Target, ribosome-binding factor A from Bacillota: MNIERVNSELQKRITDILRNDINDPRMDSLGIITIMEVQASSDLDNCKVYISVYGGEAKGNDAIKILQSMSNYIRKLLFERMKIRKVPFLTFHLDNTLDYVSKISSLIDETNKNKK

Starting binder, a 124-residue nanobody (VHH): DVQLVESGGGLVQPGGSLRLSCAYSGSISGIFAVDWYRQAPGKERELVAGITFYYGGGADSTNYADSVKGRFTISRDSAKNTVYLQMNSLKPEDTAVYYCNADEFVGPYFKKYWGQGTQVTVSS

In silico complex, binder last:
Amino acid sequence: MNIERVNSELQKRITDILRNDINDPRMDSLGIITIMEVQASSDLDNCKVYISVYGGEAKGNDAIKILQSMSNYIRKLLFERMKIRKVPFLTFHLDNTLDYVSKISSLIDETNKNKK
Amino acid sequence: DVQLVESGGGLVQPGGSLRLSCAYSGSISGIFAVDWYRQAPGKERELVAGITFYYGGGADSTNYADSVKGRFTISRDSAKNTVYLQMNSLKPEDTAVYYCNADEFVGPYFKKYWGQGTQVTVSS
């Protein structure tokens, strides 16, 4: 199993699911959500999904909460569409390190620079 | 371990109504969806309606087979750990054994649980 290929396929599938299969009204007002990176563990028990939200960090935190509450629905769709036996638990994270606004956030919170 | 018990089936005339219940019990904290299926004699089991539990204040997501849209309504009462299927305007074609099914993830593994079924007969 090639983890780089797995990460690429997960990113593609989760992107499609977020675009086509999430119809929670709370998502309509949050702006554009983009999957920046997916990092599955080699044993496929866990998967980190990094997202960016166009329109500000406050909406990004709400998006994370909503997506995390739907993680098992997303995992069911991955199970069905990828025909895989194991579907990793998903954790959603803001990718603030790619946003110039994150400079100010990093001055406030030392714990954030150690997210890796 | 999860146990599902269907109830509310019976004999009803065309145009009538029934409400089916699916009570789930046991180690239920990981249950995130409940579906109703039906199987008529000589037919394959088919999805009728499903409800996905969205925690955190959002409305549950529901879906329906085309043959029952507008006539059937799926809902849940989380305080009673029960999912309902309200069936209105029943037709002879709705005659089947109705099964509830619950979905869970245990770690990375997907699990399904099935009830034993309840008979619905629509006959003039």
């Amino acid at each position: 199993m090639n983890i780089e290929r797995v990460n690429s396929e997960l990113q593609k599938r989760i992107t499609d699911i977020l675009r086509n299969d999430i119809n929670d009204p709370r998502m309509d007002s949050l702006g554009i959500i983009t999957i920046m990176e997916v990092q599955a563990s080699s044993d496929l028990d866990n998967c980190k999904v990094y997202i960016s939200v166009y329109g500000g960090e406050a909406k990004g935190n709400d998006a994370i909460k909503i997506l995390q509450s739907m993680s098992n629905y997303i995992r069911k769709l991955l199970f069905e569409r990828m025909k895989i036996r194991k579907v990793p638990f998903l954790t959603f994270h803001l990718d603030n390190t790619l946003d110039y606004v994150s400079k100010i956030s990093s001055l406030i919170d030392e714990t954030n620079k150690n997210k890796k | 371990d999860v146990q599902l018990v269907e109830s509310g089936g019976g004999l009803v005339q065309p145009g009538g109504s029934l409400r089916l219940s699916c009570a789930y019990s046991g180690s239920i904290s990981g249950i995130f969806a409940v579906d109703w299926y039906r199987q008529a004699p000589g037919k394959e089991r088919e999805l009728v309606a499903g409800i996905t539990f969205y925690y955190g204040g959002g409305a549950d997501s529901t879906n329906y087979a085309d043959s029952v849209k507008g006539r059937f309504t799926i809902s849940r009462d989380s305080a009673k750990n029960t999912v309902y299927l309200q069936m209105n305007s029943l037709k002879p074609e709705d005659t089947a054994v109705y099964y509830c099914n619950a979905d869970e993830f245990v770690g990375p593994y997907f699990k399904k649980y099935w009830g034993q079924g309840t008979q619905v007969t629509v006959s003039s």

Residues were numbered sequentially along each chain, without an antibody numbering scheme. All structures, and the effect of every swap, were computed rather than measured.

The site comprised a helical stretch of the target from Ser69 to Phe79, a loop from Arg85 to Pro88, and neighbours including Arg26, Asp45 and Phe89. In the starting complex, target Lys76 formed salt bridges with binder Asp35 and Asp103 and lay among binder Phe32, Phe105 and Phe110, with the like-charged binder Lys112 nearby. In CDR2, Thr52 and Tyr54 met target Tyr73 and Met70, respectively. In CDR3, the backbone of Gly107 hydrogen-bonded to target Arg75, while Pro108 and Tyr109 rested against target Lys86.

## Mutant 1: Y54W/Y55G

The binder was changed by Y54W/Y55G, and the predicted consequence was impaired binding relative to the starting design, which remained the current lead. Binder Tyr54 had rested on target Met70, whereas Tyr55 only grazed Ser69. The mutant could not be placed reliably on the target. Tryptophan adds bulk and glycine loosens the backbone, so either swap might have unsettled CDR2.

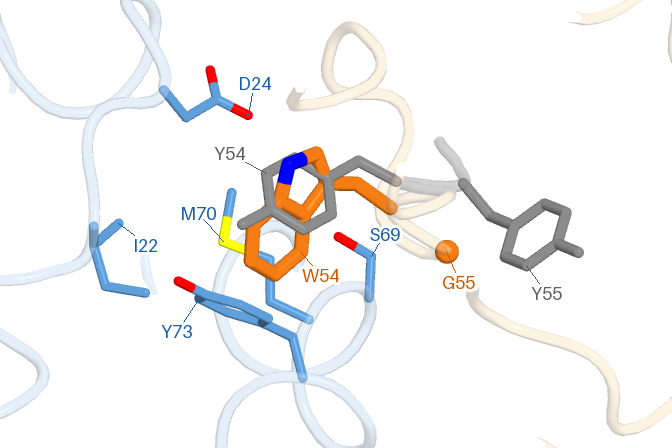
Y54W/Y55G laid onto the earlier pose near target Ser69, Met70 and Tyr73, with old side chains in gray, new ones in orange and target residues in blue. These views use one predicted model apiece and draw its polar contacts as dashes; the description keeps to bonds found in a majority of the models.

## Mutant 2: Y54F/F105V

After Y54F/F105V, the binder was predicted to hold the target more loosely than the current lead did. Binder Phe105 had spanned target Asn72, Arg75, Lys76 and Val87, bridging helix and loop. Valine is probably too short for this, but Tyr54 lost its hydroxyl at the same time, and the uncertain pose left the cause open.

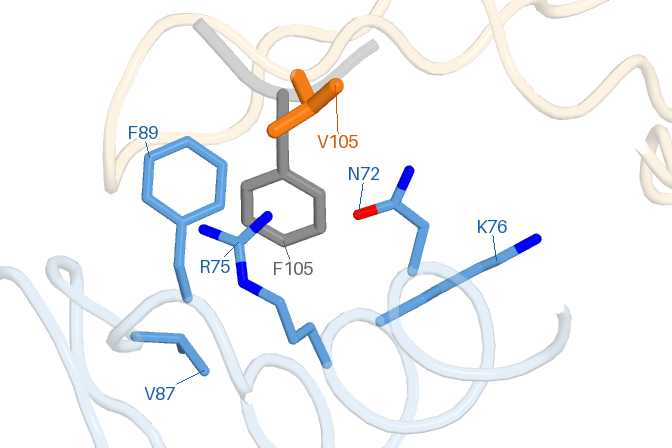
F105V beside target Asn72, Arg75, Lys76 and Val87.

## Mutant 3: F110Y

The predicted effect of F110Y was stronger binding, and this mutant became the current lead. Like the phenylalanine before it, binder Tyr110 lay against target Lys76 and Phe79. Elsewhere, binder Tyr54 gained contact with target Arg26 and Ser69, while Thr52 drew away from Tyr73. The added hydroxyl had no evident partner, so the local contacts did not explain the gain.

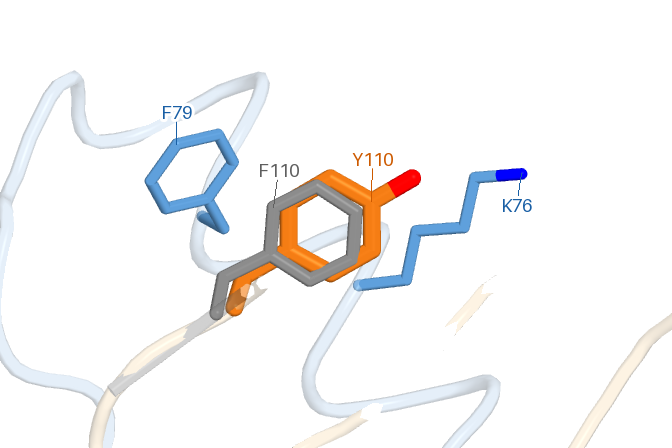
F110Y beside target Lys76 and Phe79.

## Mutant 4: Y54F/Y109G

Our calculations indicated that Y54F/Y109G strongly disfavored complex formation, and no dependable pose emerged. In the current lead, binder Tyr54 touched target Arg26, Ser69 and Met70, and Tyr109 covered Lys86. An aromatic ring can shield the hydrocarbon stem of a lysine, which glycine cannot do. That loss may have mattered, although it was not separated from the missing hydroxyl at position 54.

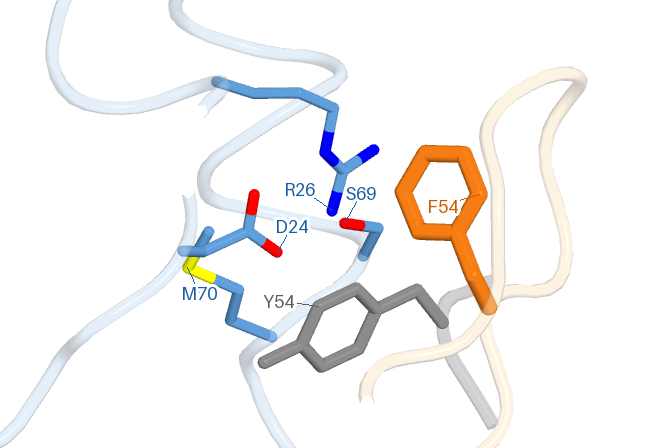
Y54F laid onto the earlier pose near target Arg26, Ser69 and Met70.

## Mutant 5: F105V/Y110N

The F105V/Y110N mutant was assessed next, and its predicted binding was far weaker than that of the current lead. Both replaced rings had flanked target Lys76, with binder Tyr110 also reaching Phe79. A short valine and a polar asparagine would offer much less nonpolar surface, a plausible reason why the complex was poorly defined.

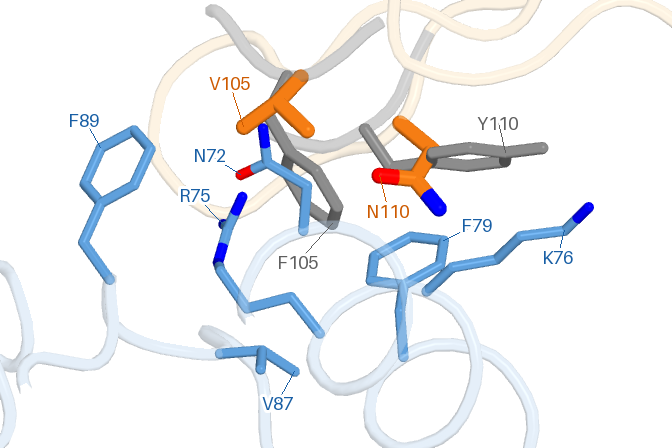
F105V/Y110N beside target Arg75, Lys76, Phe79 and Val87.

## Mutant 6: F32H

F32H left the nanobody a much weaker binder in the prediction, with no settled position on the target. Binder Phe32, in CDR1, had lain against target Asn72 and Lys76. Histidine keeps a flat ring but is smaller and more polar. Because this swap stood alone, it suggested that the site needed the larger, nonpolar face of phenylalanine.

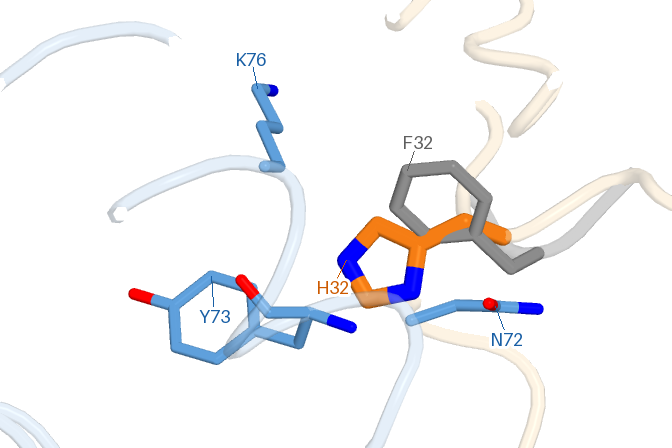
F32H laid onto the earlier pose near target Asn72, Tyr73 and Lys76.

## Mutant 7: Y54F/Y110I

Changing the binder by Y54F/Y110I brought a large predicted impairment. The contacts of binder Tyr54 around target Met70, and of Tyr110 with Lys76 and Phe79, gave way to an unresolved interface. Isoleucine branches next to the backbone and may have fitted poorly. However, Y54F had also been present in mutants 2 and 4, so neither swap could be singled out.

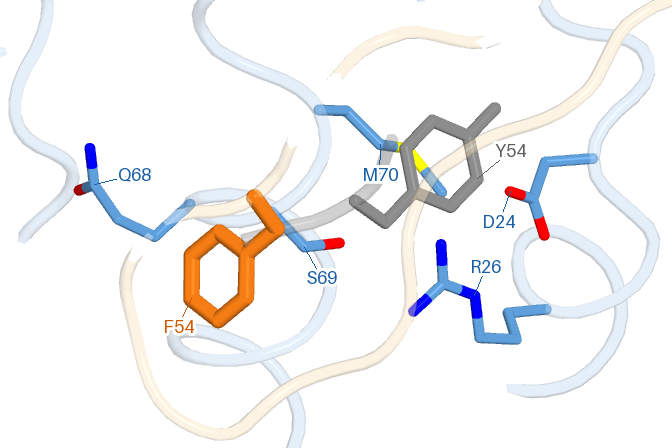
Y54F beside target Arg26, Ser69 and Met70.

## Mutant 8: F105H

With F105H, the binder was expected to hold the target far more loosely than the current lead did, and its placement was uncertain. Binder Phe105 had sat among target Asn72, Arg75, Lys76 and Val87. Despite their charged tips, arginine and lysine present long hydrocarbon stems, which together with valine probably suited a phenyl ring better than a polar imidazole.

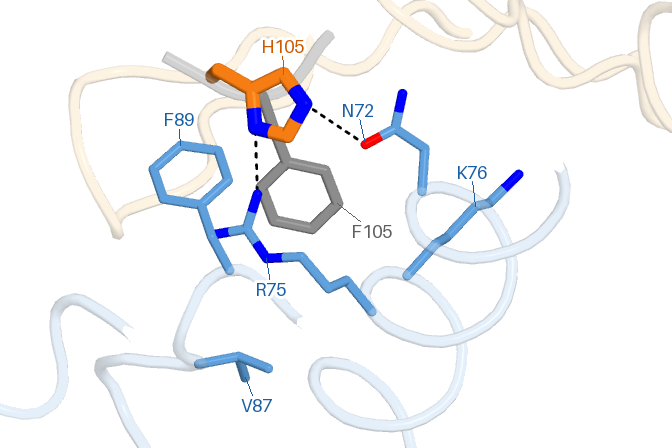
F105H beside target Asn72, Arg75, Lys76 and Val87.

## Mutant 9: F105M/Y110W

The computed effect of F105M/Y110W was much weaker binding. No trustworthy pose replaced the one in which binder Phe105 and Tyr110 bracketed target Lys76. Both new residues were hydrophobic, but methionine is flexible and tryptophan is bulkier than tyrosine. Shape therefore seemed to matter at one or both positions.

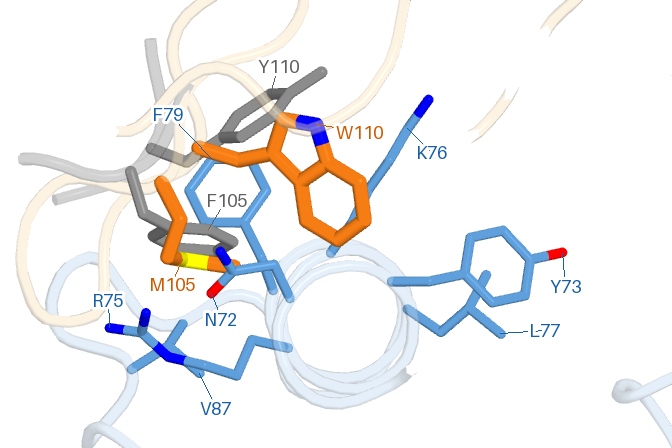
F105M/Y110W laid onto the earlier pose near target Arg75, Lys76, Phe79 and Val87.

## Mutant 10: Y110M

Our calculations indicated that Y110M strongly disfavored association with the target. Binder Tyr110 had met target Lys76 and Phe79, whereas the methionine mutant had no well-defined binding mode. A slender, flexible chain may have made a poor match for this surface, and hydrophobicity alone appeared insufficient.

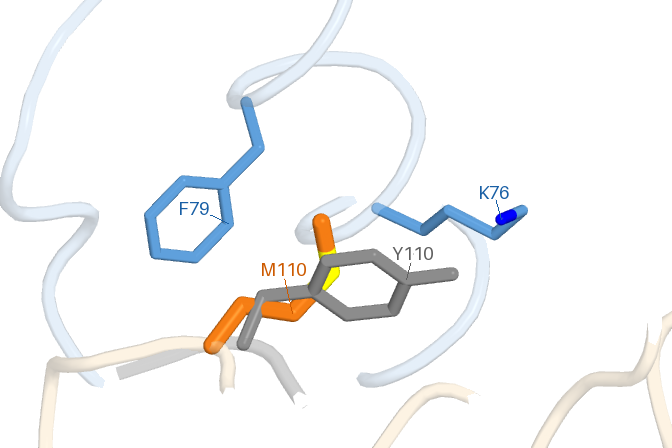
Y110M beside target Lys76 and Phe79.

## Mutant 11: F105Y

For the F105Y mutant, computed binding was far weaker than that of the current lead, and the pose was unreliable. The swap added only a hydroxyl to the binder ring lodged between target Asn72, Arg75, Lys76 and Val87. The same addition had helped at position 110, but here there may have been neither room nor a hydrogen-bond partner for it.

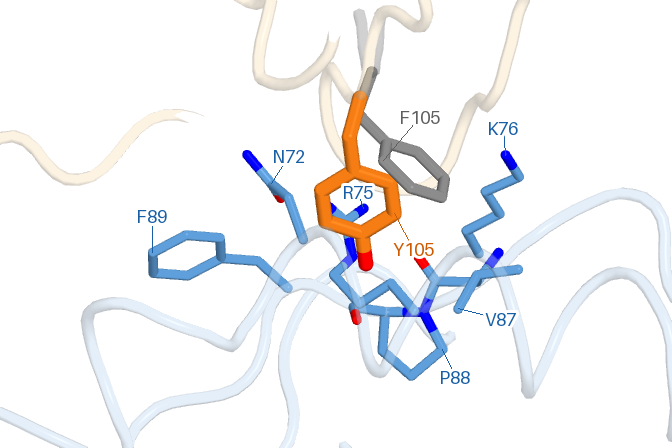
F105Y laid onto the earlier pose near target Arg75, Lys76, Val87 and Phe89.

## Mutant 12: T52I/Y55T

T52I/Y55T made the nanobody a stronger predicted binder, and both swaps were carried forward in the current lead. Binder Thr52 had only brushed target Tyr73, whereas the larger, nonpolar Ile52 settled against it. Binder Thr55 stayed peripheral, skimming target Gln68 and Ser69 much as Tyr55 had skimmed Ser69. Better coverage of Tyr73 was a plausible explanation, but neither swap was tested alone.

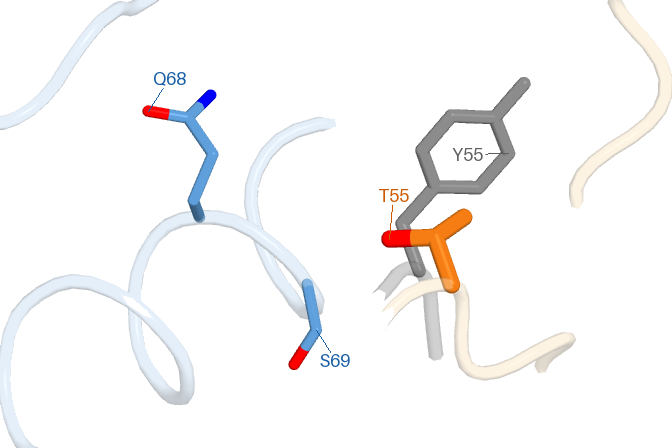
Y55T beside target Gln68 and Ser69.

## Mutant 13: G56A/Y110L

The binder was changed by G56A/Y110L, and predicted binding was enhanced, making this mutant the current lead. Binder Gly56 had scarcely reached target Ser69, but the backbone of Ala56 hydrogen-bonded to Arg26, perhaps because alanine restrained the loop. Binder Leu110 kept the contact with target Phe79 and gave up that with Lys76.

Elsewhere, binder Asp35 regained its salt bridge to target Lys76, although Asp103 no longer pressed against that lysine and Tyr54 withdrew from Arg26 and Ser69. This comparison could not divide the credit between the swaps.

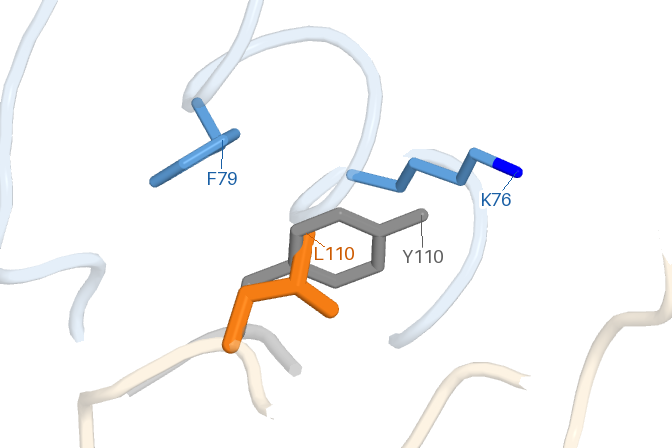
Y110L beside target Lys76 and Phe79.

## Mutant 14: L110Y

After L110Y, the binder was modelled as holding the target more loosely than the current lead did, so leucine was retained. Binder Tyr110 touched target Lys76 as well as Phe79, and Asp103 again lay against Lys76, so the added contacts did not account for the result. This reversal isolated leucine as the better residue in the Ala56 background. Its compact, branched shape may have suited Phe79 in a way that methionine, tried in an earlier background, did not.

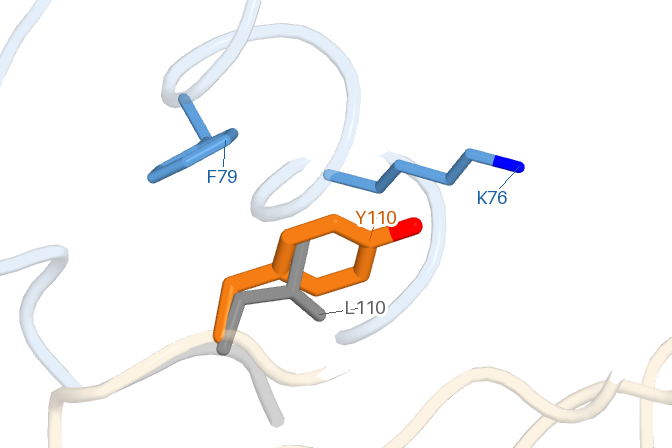
L110Y beside target Lys76 and Phe79.

## Mutant 15: P108T

The expected effect of P108T was binding that was neither stronger nor weaker, and the current lead was unchanged. Binder Pro108 had touched target Lys86 and formed a main-chain hydrogen bond with Val87. Thr108 kept both and spread onto target Asp45, Val87 and Phe89, while binder Asp103 moved against Lys76. Proline thus seemed dispensable, but broader contact alone brought no clear gain.

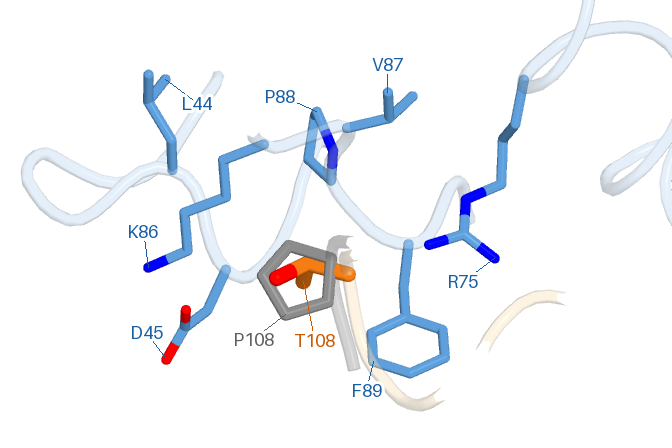
P108T beside target Asp45, Lys86, Val87 and Phe89.

## Mutant 16: P108N

Our calculations indicated that P108N favored complex formation, and this mutant became the current lead. Binder Asn108 covered the same target residues as threonine had and preserved the main-chain bond with Val87. In addition, its side-chain amide hydrogen-bonded to the backbone of target Asp45 and Val87. Neither proline nor threonine had made these bonds, so they were the probable source of the improvement.

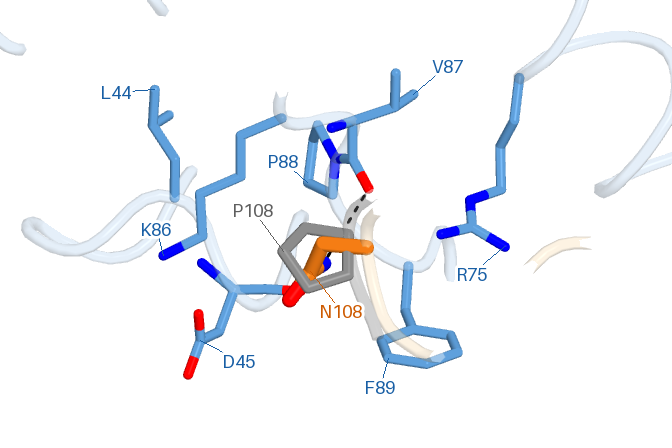
P108N beside target Asp45, Lys86, Val87 and Phe89.

## Mutant 17: A56F

The A56F mutant had weaker predicted binding than the current lead, and the swap was not kept. The backbone hydrogen bond from binder Ala56 to target Arg26 disappeared, and Phe56 made only glancing contact with that arginine. The bulky ring may have displaced the loop without finding a surface to cover.

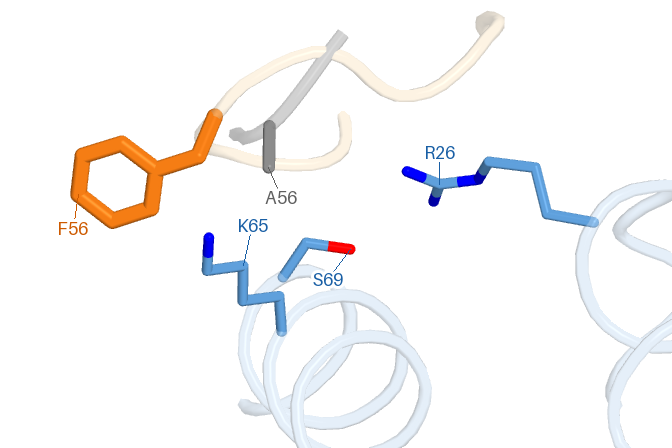
A56F beside target Arg26, Lys65 and Ser69.

## Final design

The best design overall was mutant 16, which differed from the start by T52I/Y55T/G56A/P108N/F110L. Its predicted binding was far stronger than that of the starting nanobody, and its interface was modelled with confidence.

Final binder: DVQLVESGGGLVQPGGSLRLSCAYSGSISGIFAVDWYRQAPGKERELVAGIIFYTAGGADSTNYADSVKGRFTISRDSAKNTVYLQMNSLKPEDTAVYYCNADEFVGNYLKKYWGQGTQVTVSS

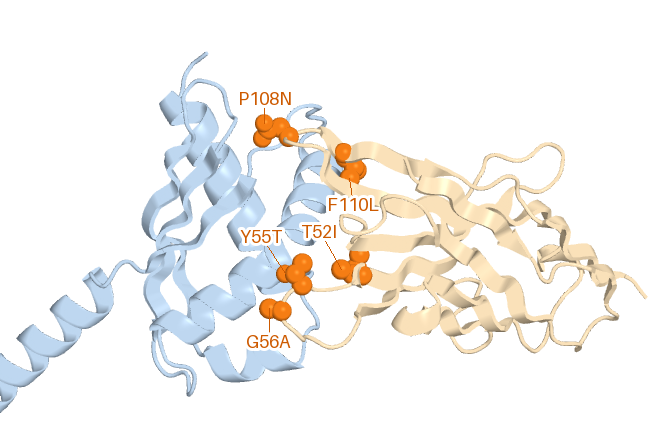
The whole final complex, with the target in pale blue, the binder in pale orange and side chains that differ from the start as orange spheres.

## What the predictions favored

The modelled interface centred on target Lys76, which paired with binder Asp35 and Asp103 (neither was varied) and was flanked by Phe32 and Phe105. The predictions favored phenylalanine at both flanking positions. Histidine at either, or tyrosine at 105, was strongly disfavored, and valine or methionine at 105 appeared only in double mutants that fared worse.

Against target Phe79, binder position 110 did best with leucine, while tyrosine had surpassed phenylalanine and methionine fared badly. At position 108, the predictions favored asparagine, whose amide could reach the backbone of target Asp45 and Val87. Binder Tyr109 over target Arg85 and Lys86, and Tyr54 on Met70, seemed worth keeping, although neither was changed alone.

In CDR2, the favored combination placed nonpolar Ile52 against target Tyr73, Thr55 at the margin, and a small Ala56 whose backbone could bond to Arg26. Overall, the predictions favored closely fitting nonpolar side chains along the helix and hydrogen bonds to the loop backbone, and they argued against bulk at position 56 or added polarity at positions 32 and 105.